# Shaping a minibinder for a RelE/ParE family toxin

We start with a 94-residue helical minibinder. Its first helix lies across a helix and the adjoining loop of our target, a type II toxin-antitoxin system RelE/ParE family toxin from Hymenobacter, or possibly one domain of it.

Target: MSDSNGQIRSLKIYGDEFWTFYNKQNQKIQDRILWTFRLIREIPVVPEKYLKHLTGTVGLYEIRISAGSDIFRIFCFFDEGRLVIVLNGFQKKTQKTPPNEIERAERLRKQYYEDKAK

Starting design: MSEKEKKIEKLIKEHAYSALLLVKLFVERGDADYEEMMEGLKELRNFAKTKKQKLIPIKGLKKDLKEYKEKGKTSKEMDEIVEFLIELLEKDVQ

The binder's Leu21, Leu22, Leu25 and Phe26 cover a hydrophobic patch formed by target Trp35, Leu39, Ile43 and Tyr50, while its Ser18 hydrogen-bonds to the backbone of target Val45. Around the rim, binder Glu28, Asp31 and Glu36 form salt bridges with target Arg38, Arg32 and Lys49, respectively.

Every structure and outcome here comes from a prediction model, with no binding measured. Each variant is built on the running best and compared with it.

## 1. L25F

L25F is predicted to improve binding and becomes the running best. The phenylalanine keeps leucine's contacts with target Trp35, Arg38, Leu39 and Ile43 and also reaches Glu42, so the broader ring may cover the patch more fully. Binder Glu36 gains a hydrogen bond to target Tyr50.

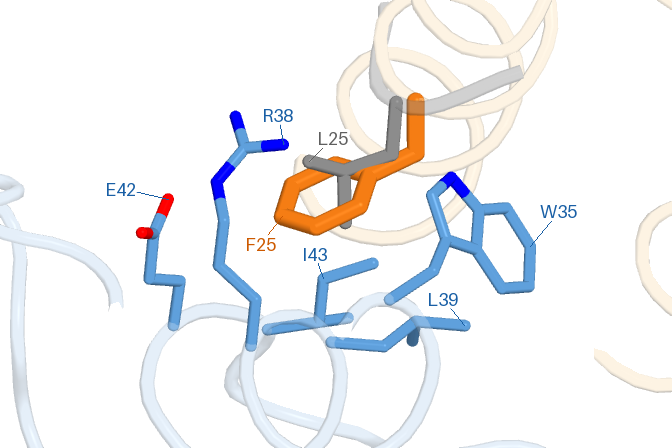
L25F beside target Trp35, Arg38, Leu39, Glu42 and Ile43, with the old side chain gray, the new one orange and the target blue. Throughout, dashed lines are the polar contacts of just the one model drawn; the discussion ignores those that don't recur across predictions.

## 2. L22K/F26K/R29Y/E39R

With L22K/F26K/R29Y/E39R, predicted binding is sharply reduced, and the model cannot place the binder reliably. Two lysines replace side chains that covered the hydrophobic patch, and an arginine replaces a glutamate paired with target Lys49. Either change could hurt, but we cannot separate the four replacements.

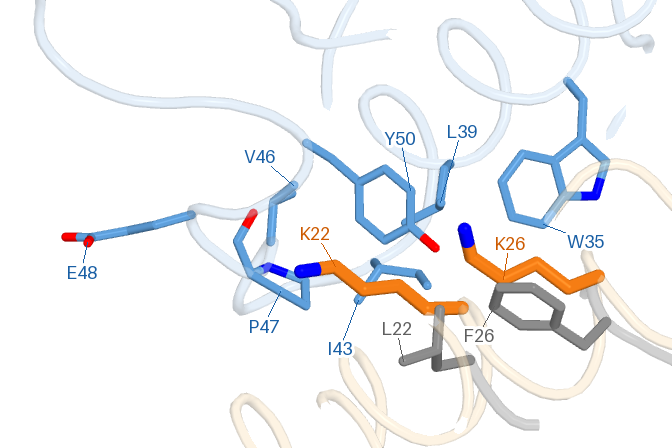
L22K and F26K overlaid on the earlier pose, near target Trp35, Leu39, Ile43 and Tyr50.

## 3. G40A

G40A leaves predicted binding essentially unchanged. The glycine only grazes target Pro47 and Lys49, and the alanine finds no lasting contact. We keep glycine.

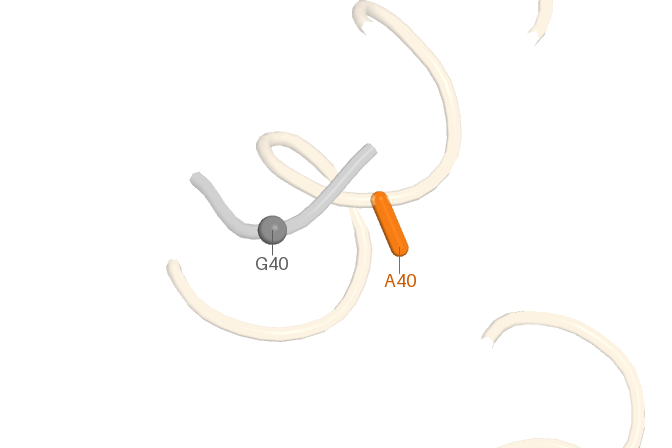
G40A, with the old binder overlaid on the new pose and no target residue close enough to draw.

## 4. S18N

The S18N variant is less likely to bind, by the model. Asparagine keeps the hydrogen bond to target Val45, but the binder shifts, and its His15 and Tyr17 lose contact with target Val45 and Pro44. Serine's small size probably lets the helix sit snugly against this loop.

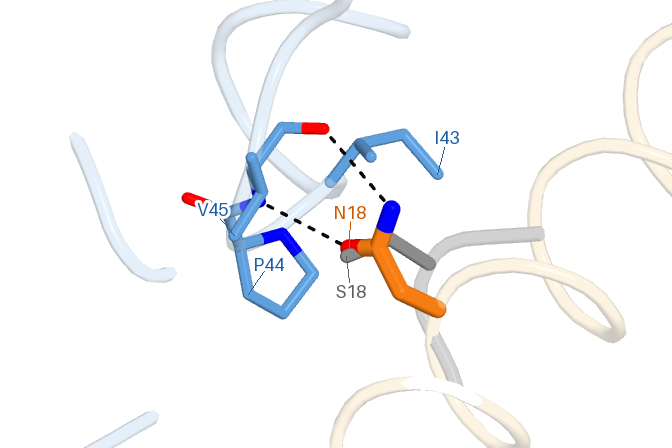
S18N beside target Ile43, Pro44 and Val45.

## 5. L11E/E14L/F25L/G40A

L11E/E14L/F25L/G40A improves predicted binding, and all four replacements carry forward. Binder Leu14 rests on target Pro44, where the glutamate only brushed Val45. Binder Ala40 now meets target Tyr50, and binder Glu43 gains a hydrogen bond to the backbone of target Lys49.

Position 11 stays off the interface, while position 25 returns to leucine and gives up target Glu42. Extra nonpolar contact along the loop is a plausible explanation, though no single replacement can take the credit.

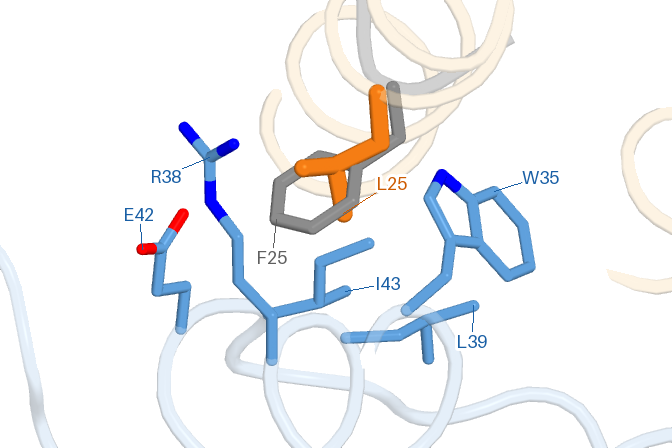
F25L beside target Trp35, Arg38, Leu39, Glu42 and Ile43.

## 6. A32G

A32G is predicted to impair binding. Neither residue in this binder loop holds a target contact, yet Glu39, Ala40 and Glu43 in the following helix each lose packing against the target. Glycine's flexibility may loosen that helix.

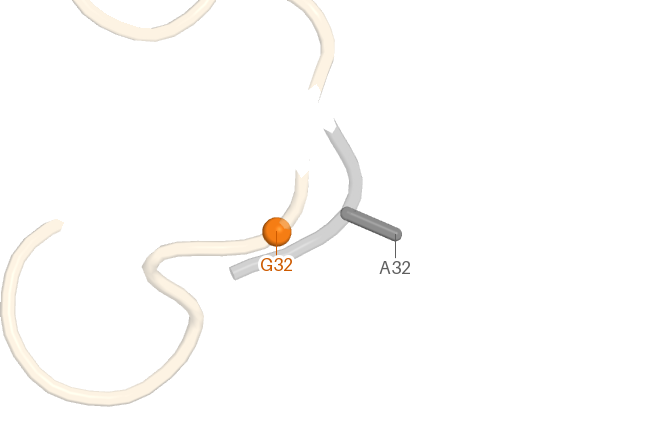
A32G, with no target residue close enough to draw.

## 7. K49E

Predicted binding stays about the same with K49E. This is the binder's own Lys49, in a loop off the interface, so the reversed charge has no steady target partner. The lysine stays.

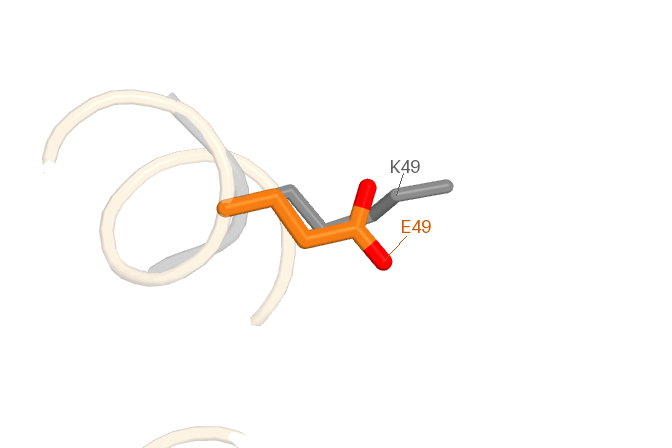
K49E, with no target residue near enough to show.

## 8. F26Q

F26Q reduces predicted binding. Glutamine still touches target Trp35 and adds a hydrogen bond to Tyr50, but binder Glu36 and Ala40 lose their own contacts with that tyrosine. A polar amide seems a poor substitute for a nonpolar surface here, even with a new hydrogen bond.

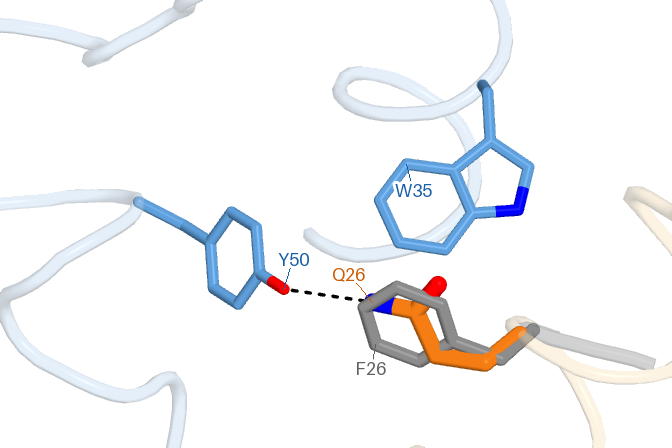
F26Q beside target Trp35 and Tyr50.

## 9. S18D/L21R/L22R/F26W

By the model, S18D/L21R/L22R/F26W is far less likely to bind, and no dependable pose emerges. Arginines replace the leucines covering target Leu39 and Ile43, and aspartate replaces the serine bonded to target Val45. Burying charge is a likely cost, though the bulkier tryptophan may also contribute.

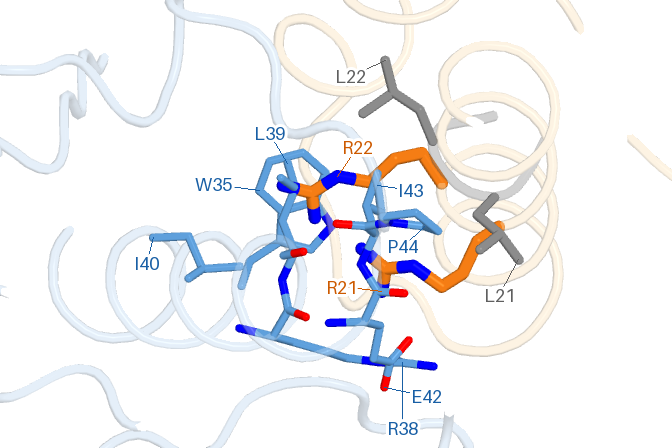
L21R and L22R overlaid on the earlier pose, near target Leu39, Ile43 and Pro44.

## 10. L22V

L22V makes little difference to predicted binding. The shorter valine keeps target Ile43 but lets go of Leu39, while binder Phe26 picks up target Tyr50. A smaller hydrophobic side chain appears acceptable, but we retain leucine.

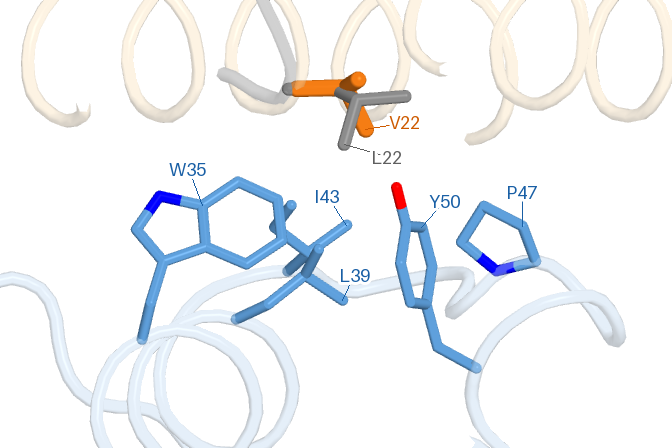
L22V near target Trp35, Leu39, Ile43 and Tyr50.

## 11. L22E/R29N/E36T/E39S

Predicted binding falls steeply with L22E/R29N/E36T/E39S, leaving the binder's placement uncertain. The variant puts a charge where leucine met target Leu39 and Ile43, removes the arginine lying on target Trp35, and strips two acids from beside target Lys49. Any of these could matter.

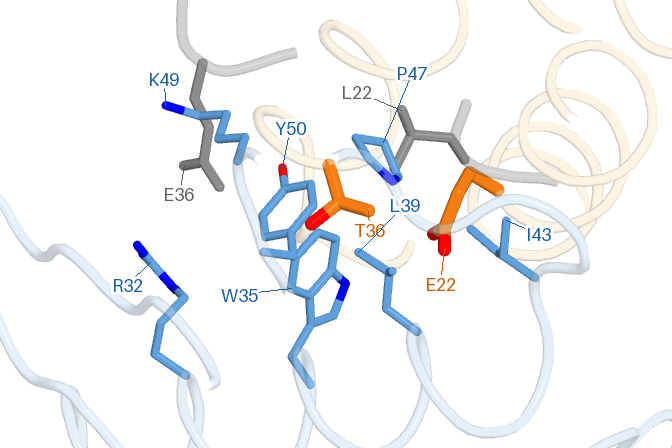
L22E and E36T overlaid on the earlier pose, near target Leu39, Ile43, Lys49 and Tyr50.

## 12. L14Y/L25G/E36R/L44I

L14Y/L25G/E36R/L44I is predicted to impair binding severely, with no trustworthy pose. Glycine removes a central side chain from the patch and may destabilize the helix, while arginine brings positive charge toward target Lys49. The replacements at binder positions 14 and 44, which faced the target loop, cannot be judged separately.

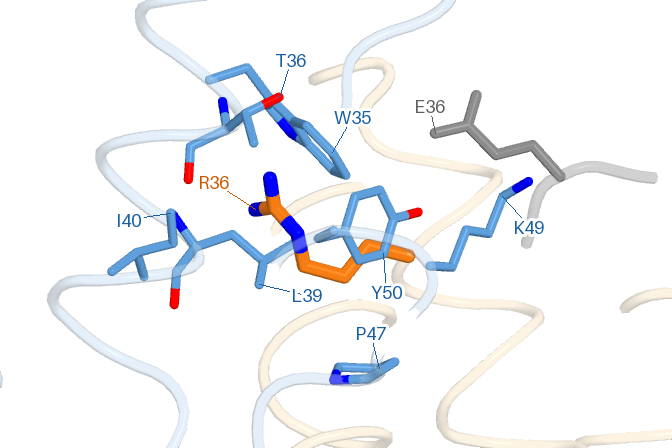
E36R overlaid on the earlier pose, near target Trp35, Lys49 and Tyr50.

## 13. R29K

R29K greatly reduces predicted binding. The arginine lay against target Trp35 and Arg32, despite sharing the latter's charge, whereas lysine keeps only Trp35. Binder Asp31 loses its salt bridge to target Arg32, and binder Leu22 and Leu25 lose contacts too. Since charge is preserved, we can infer that arginine's flat guanidinium group helps organize this corner.

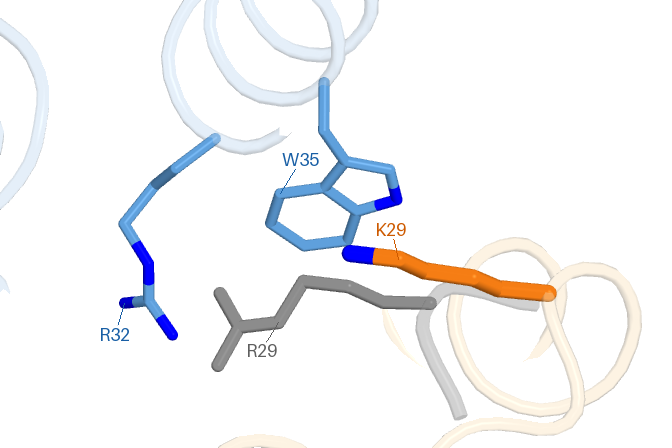
R29K beside target Arg32 and Trp35.

## 14. P57M

P57M makes the design far more likely to bind, by the model, and becomes the running best. The contacts do not explain it: neither residue steadily touches the target, and binder Glu39 even loses its packing on target Lys49. Proline disrupts helical hydrogen bonding, so methionine may steady the binder's third helix.

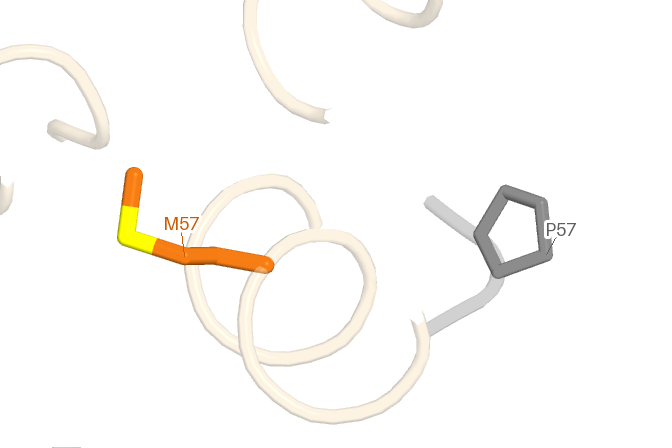
P57M, with the old binder overlaid on the new pose and no target residue close enough to draw.

## 15. F26I

With F26I, predicted binding is about unchanged. Isoleucine holds target Trp35 but loses Tyr50, which binder Leu22 and Glu36 now pack against. An aromatic ring therefore seems optional when the side chain remains hydrophobic. Phenylalanine stays.

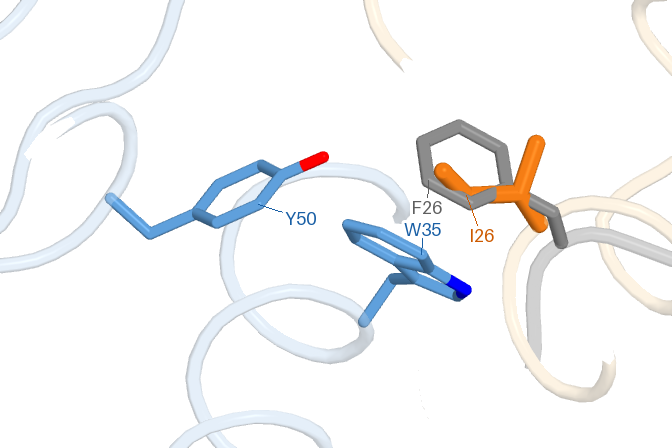
F26I beside target Trp35 and Tyr50.

## 16. F26M/R29E/A40V/K52E

F26M/R29E/A40V/K52E is less likely to bind, by the model. Binder Met26 and Glu29 keep target Trp35 but lose Tyr50 and Arg32, respectively, so the opposite charge earns no salt bridge to Arg32. Binder Val40 loses alanine's contacts with target Pro47 and Tyr50, and position 52 remains off the interface. The cost may be shared.

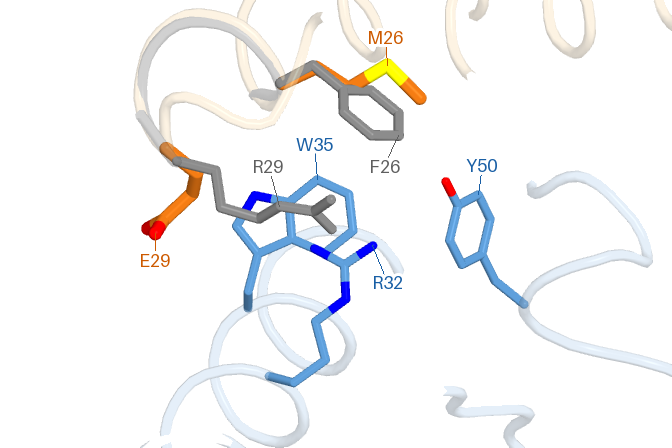
R29E and F26M near target Arg32, Trp35 and Tyr50.

## 17. E43L

E43L has no clear effect on predicted binding. Leucine gives up hydrogen bonds to the backbone of target Glu48 and Lys49, but packs on Pro47 and Lys49 and removes a like-charge pairing with Glu48. These effects may cancel, and we keep glutamate.

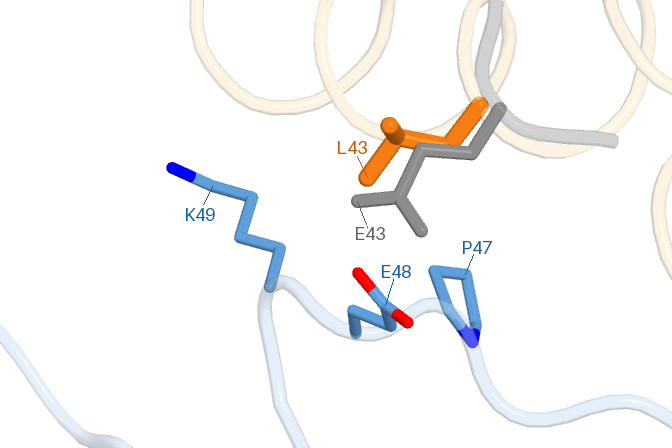
E43L beside target Pro47, Glu48 and Lys49.

## 18. E36D

Predicted binding holds roughly level with E36D. The shorter acid trades a hydrogen bond to target Tyr50 for a salt bridge with target Lys49, apparently an even exchange. Glutamate remains.

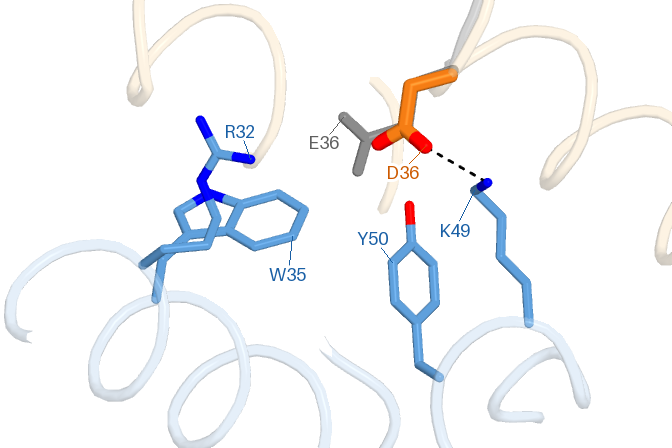
E36D near target Arg32, Trp35, Lys49 and Tyr50.

## 19. E5D

E5D leaves predicted binding much as it was. Both acids sit near the start of the binder's first helix without a steady target contact, and the replacement is not kept.

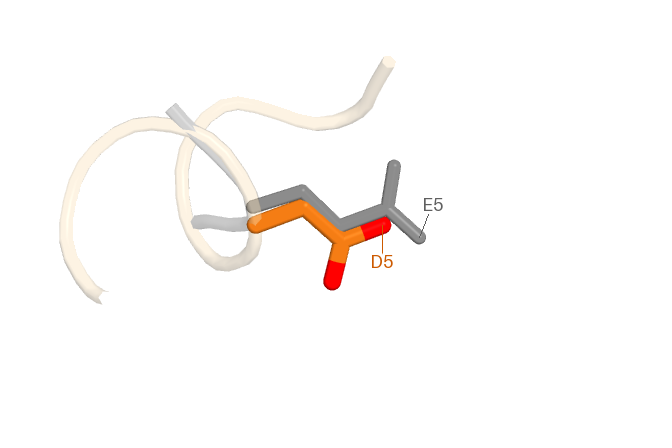
E5D, with no target residue within drawing range.

## What this target wants from a binder

The best design overall is variant 14, which differs from the start by L11E/E14L/G40A/P57M. The model places it confidently and predicts that it is far more likely to bind than the starting design.

Final design: MSEKEKKIEKEIKLHAYSALLLVKLFVERGDADYEEMMEALKELRNFAKTKKQKLIMIKGLKKDLKEYKEKGKTSKEMDEIVEFLIELLEKDVQ

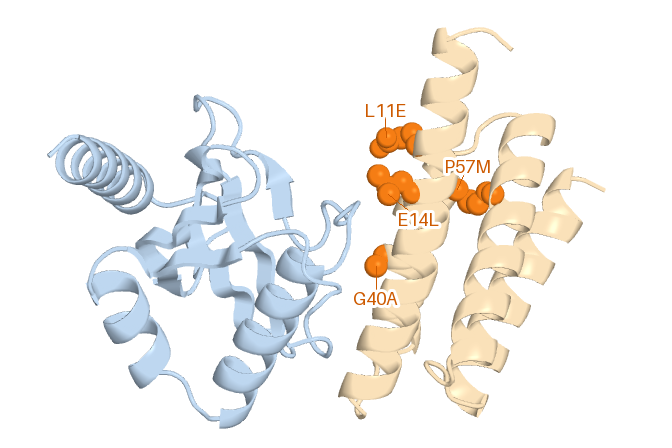
The final complex, with the target pale blue, the binder pale orange and side chains that differ from the start as orange spheres.

The predictions favor a hydrophobic face at binder positions 21, 22, 25 and 26, covering target Trp35, Leu39, Ile43 and Tyr50. Size has some latitude: valine serves at 22, leucine or phenylalanine at 25, and isoleucine at 26. Beside this face, they favor a small hydrogen-bonding serine at 18 and arginine specifically at 29.

Along the target loop, the best design uses Leu14, Ala40 and Leu44 for nonpolar contact, while position 43 accepts glutamate or leucine. Acids at binder positions 28, 31, 36 and 39 complement the target's basic rim, although only 36 is varied alone.

The predictions argue against glutamine at 26, asparagine at 18 and lysine at 29. Less directly, because the replacements come in groups, they also argue against charging or hollowing out the hydrophobic face. Finally, they favor alanine over glycine at 32 and methionine over proline at 57, suggesting that the scaffold behind the interface deserves as much attention as the contacts.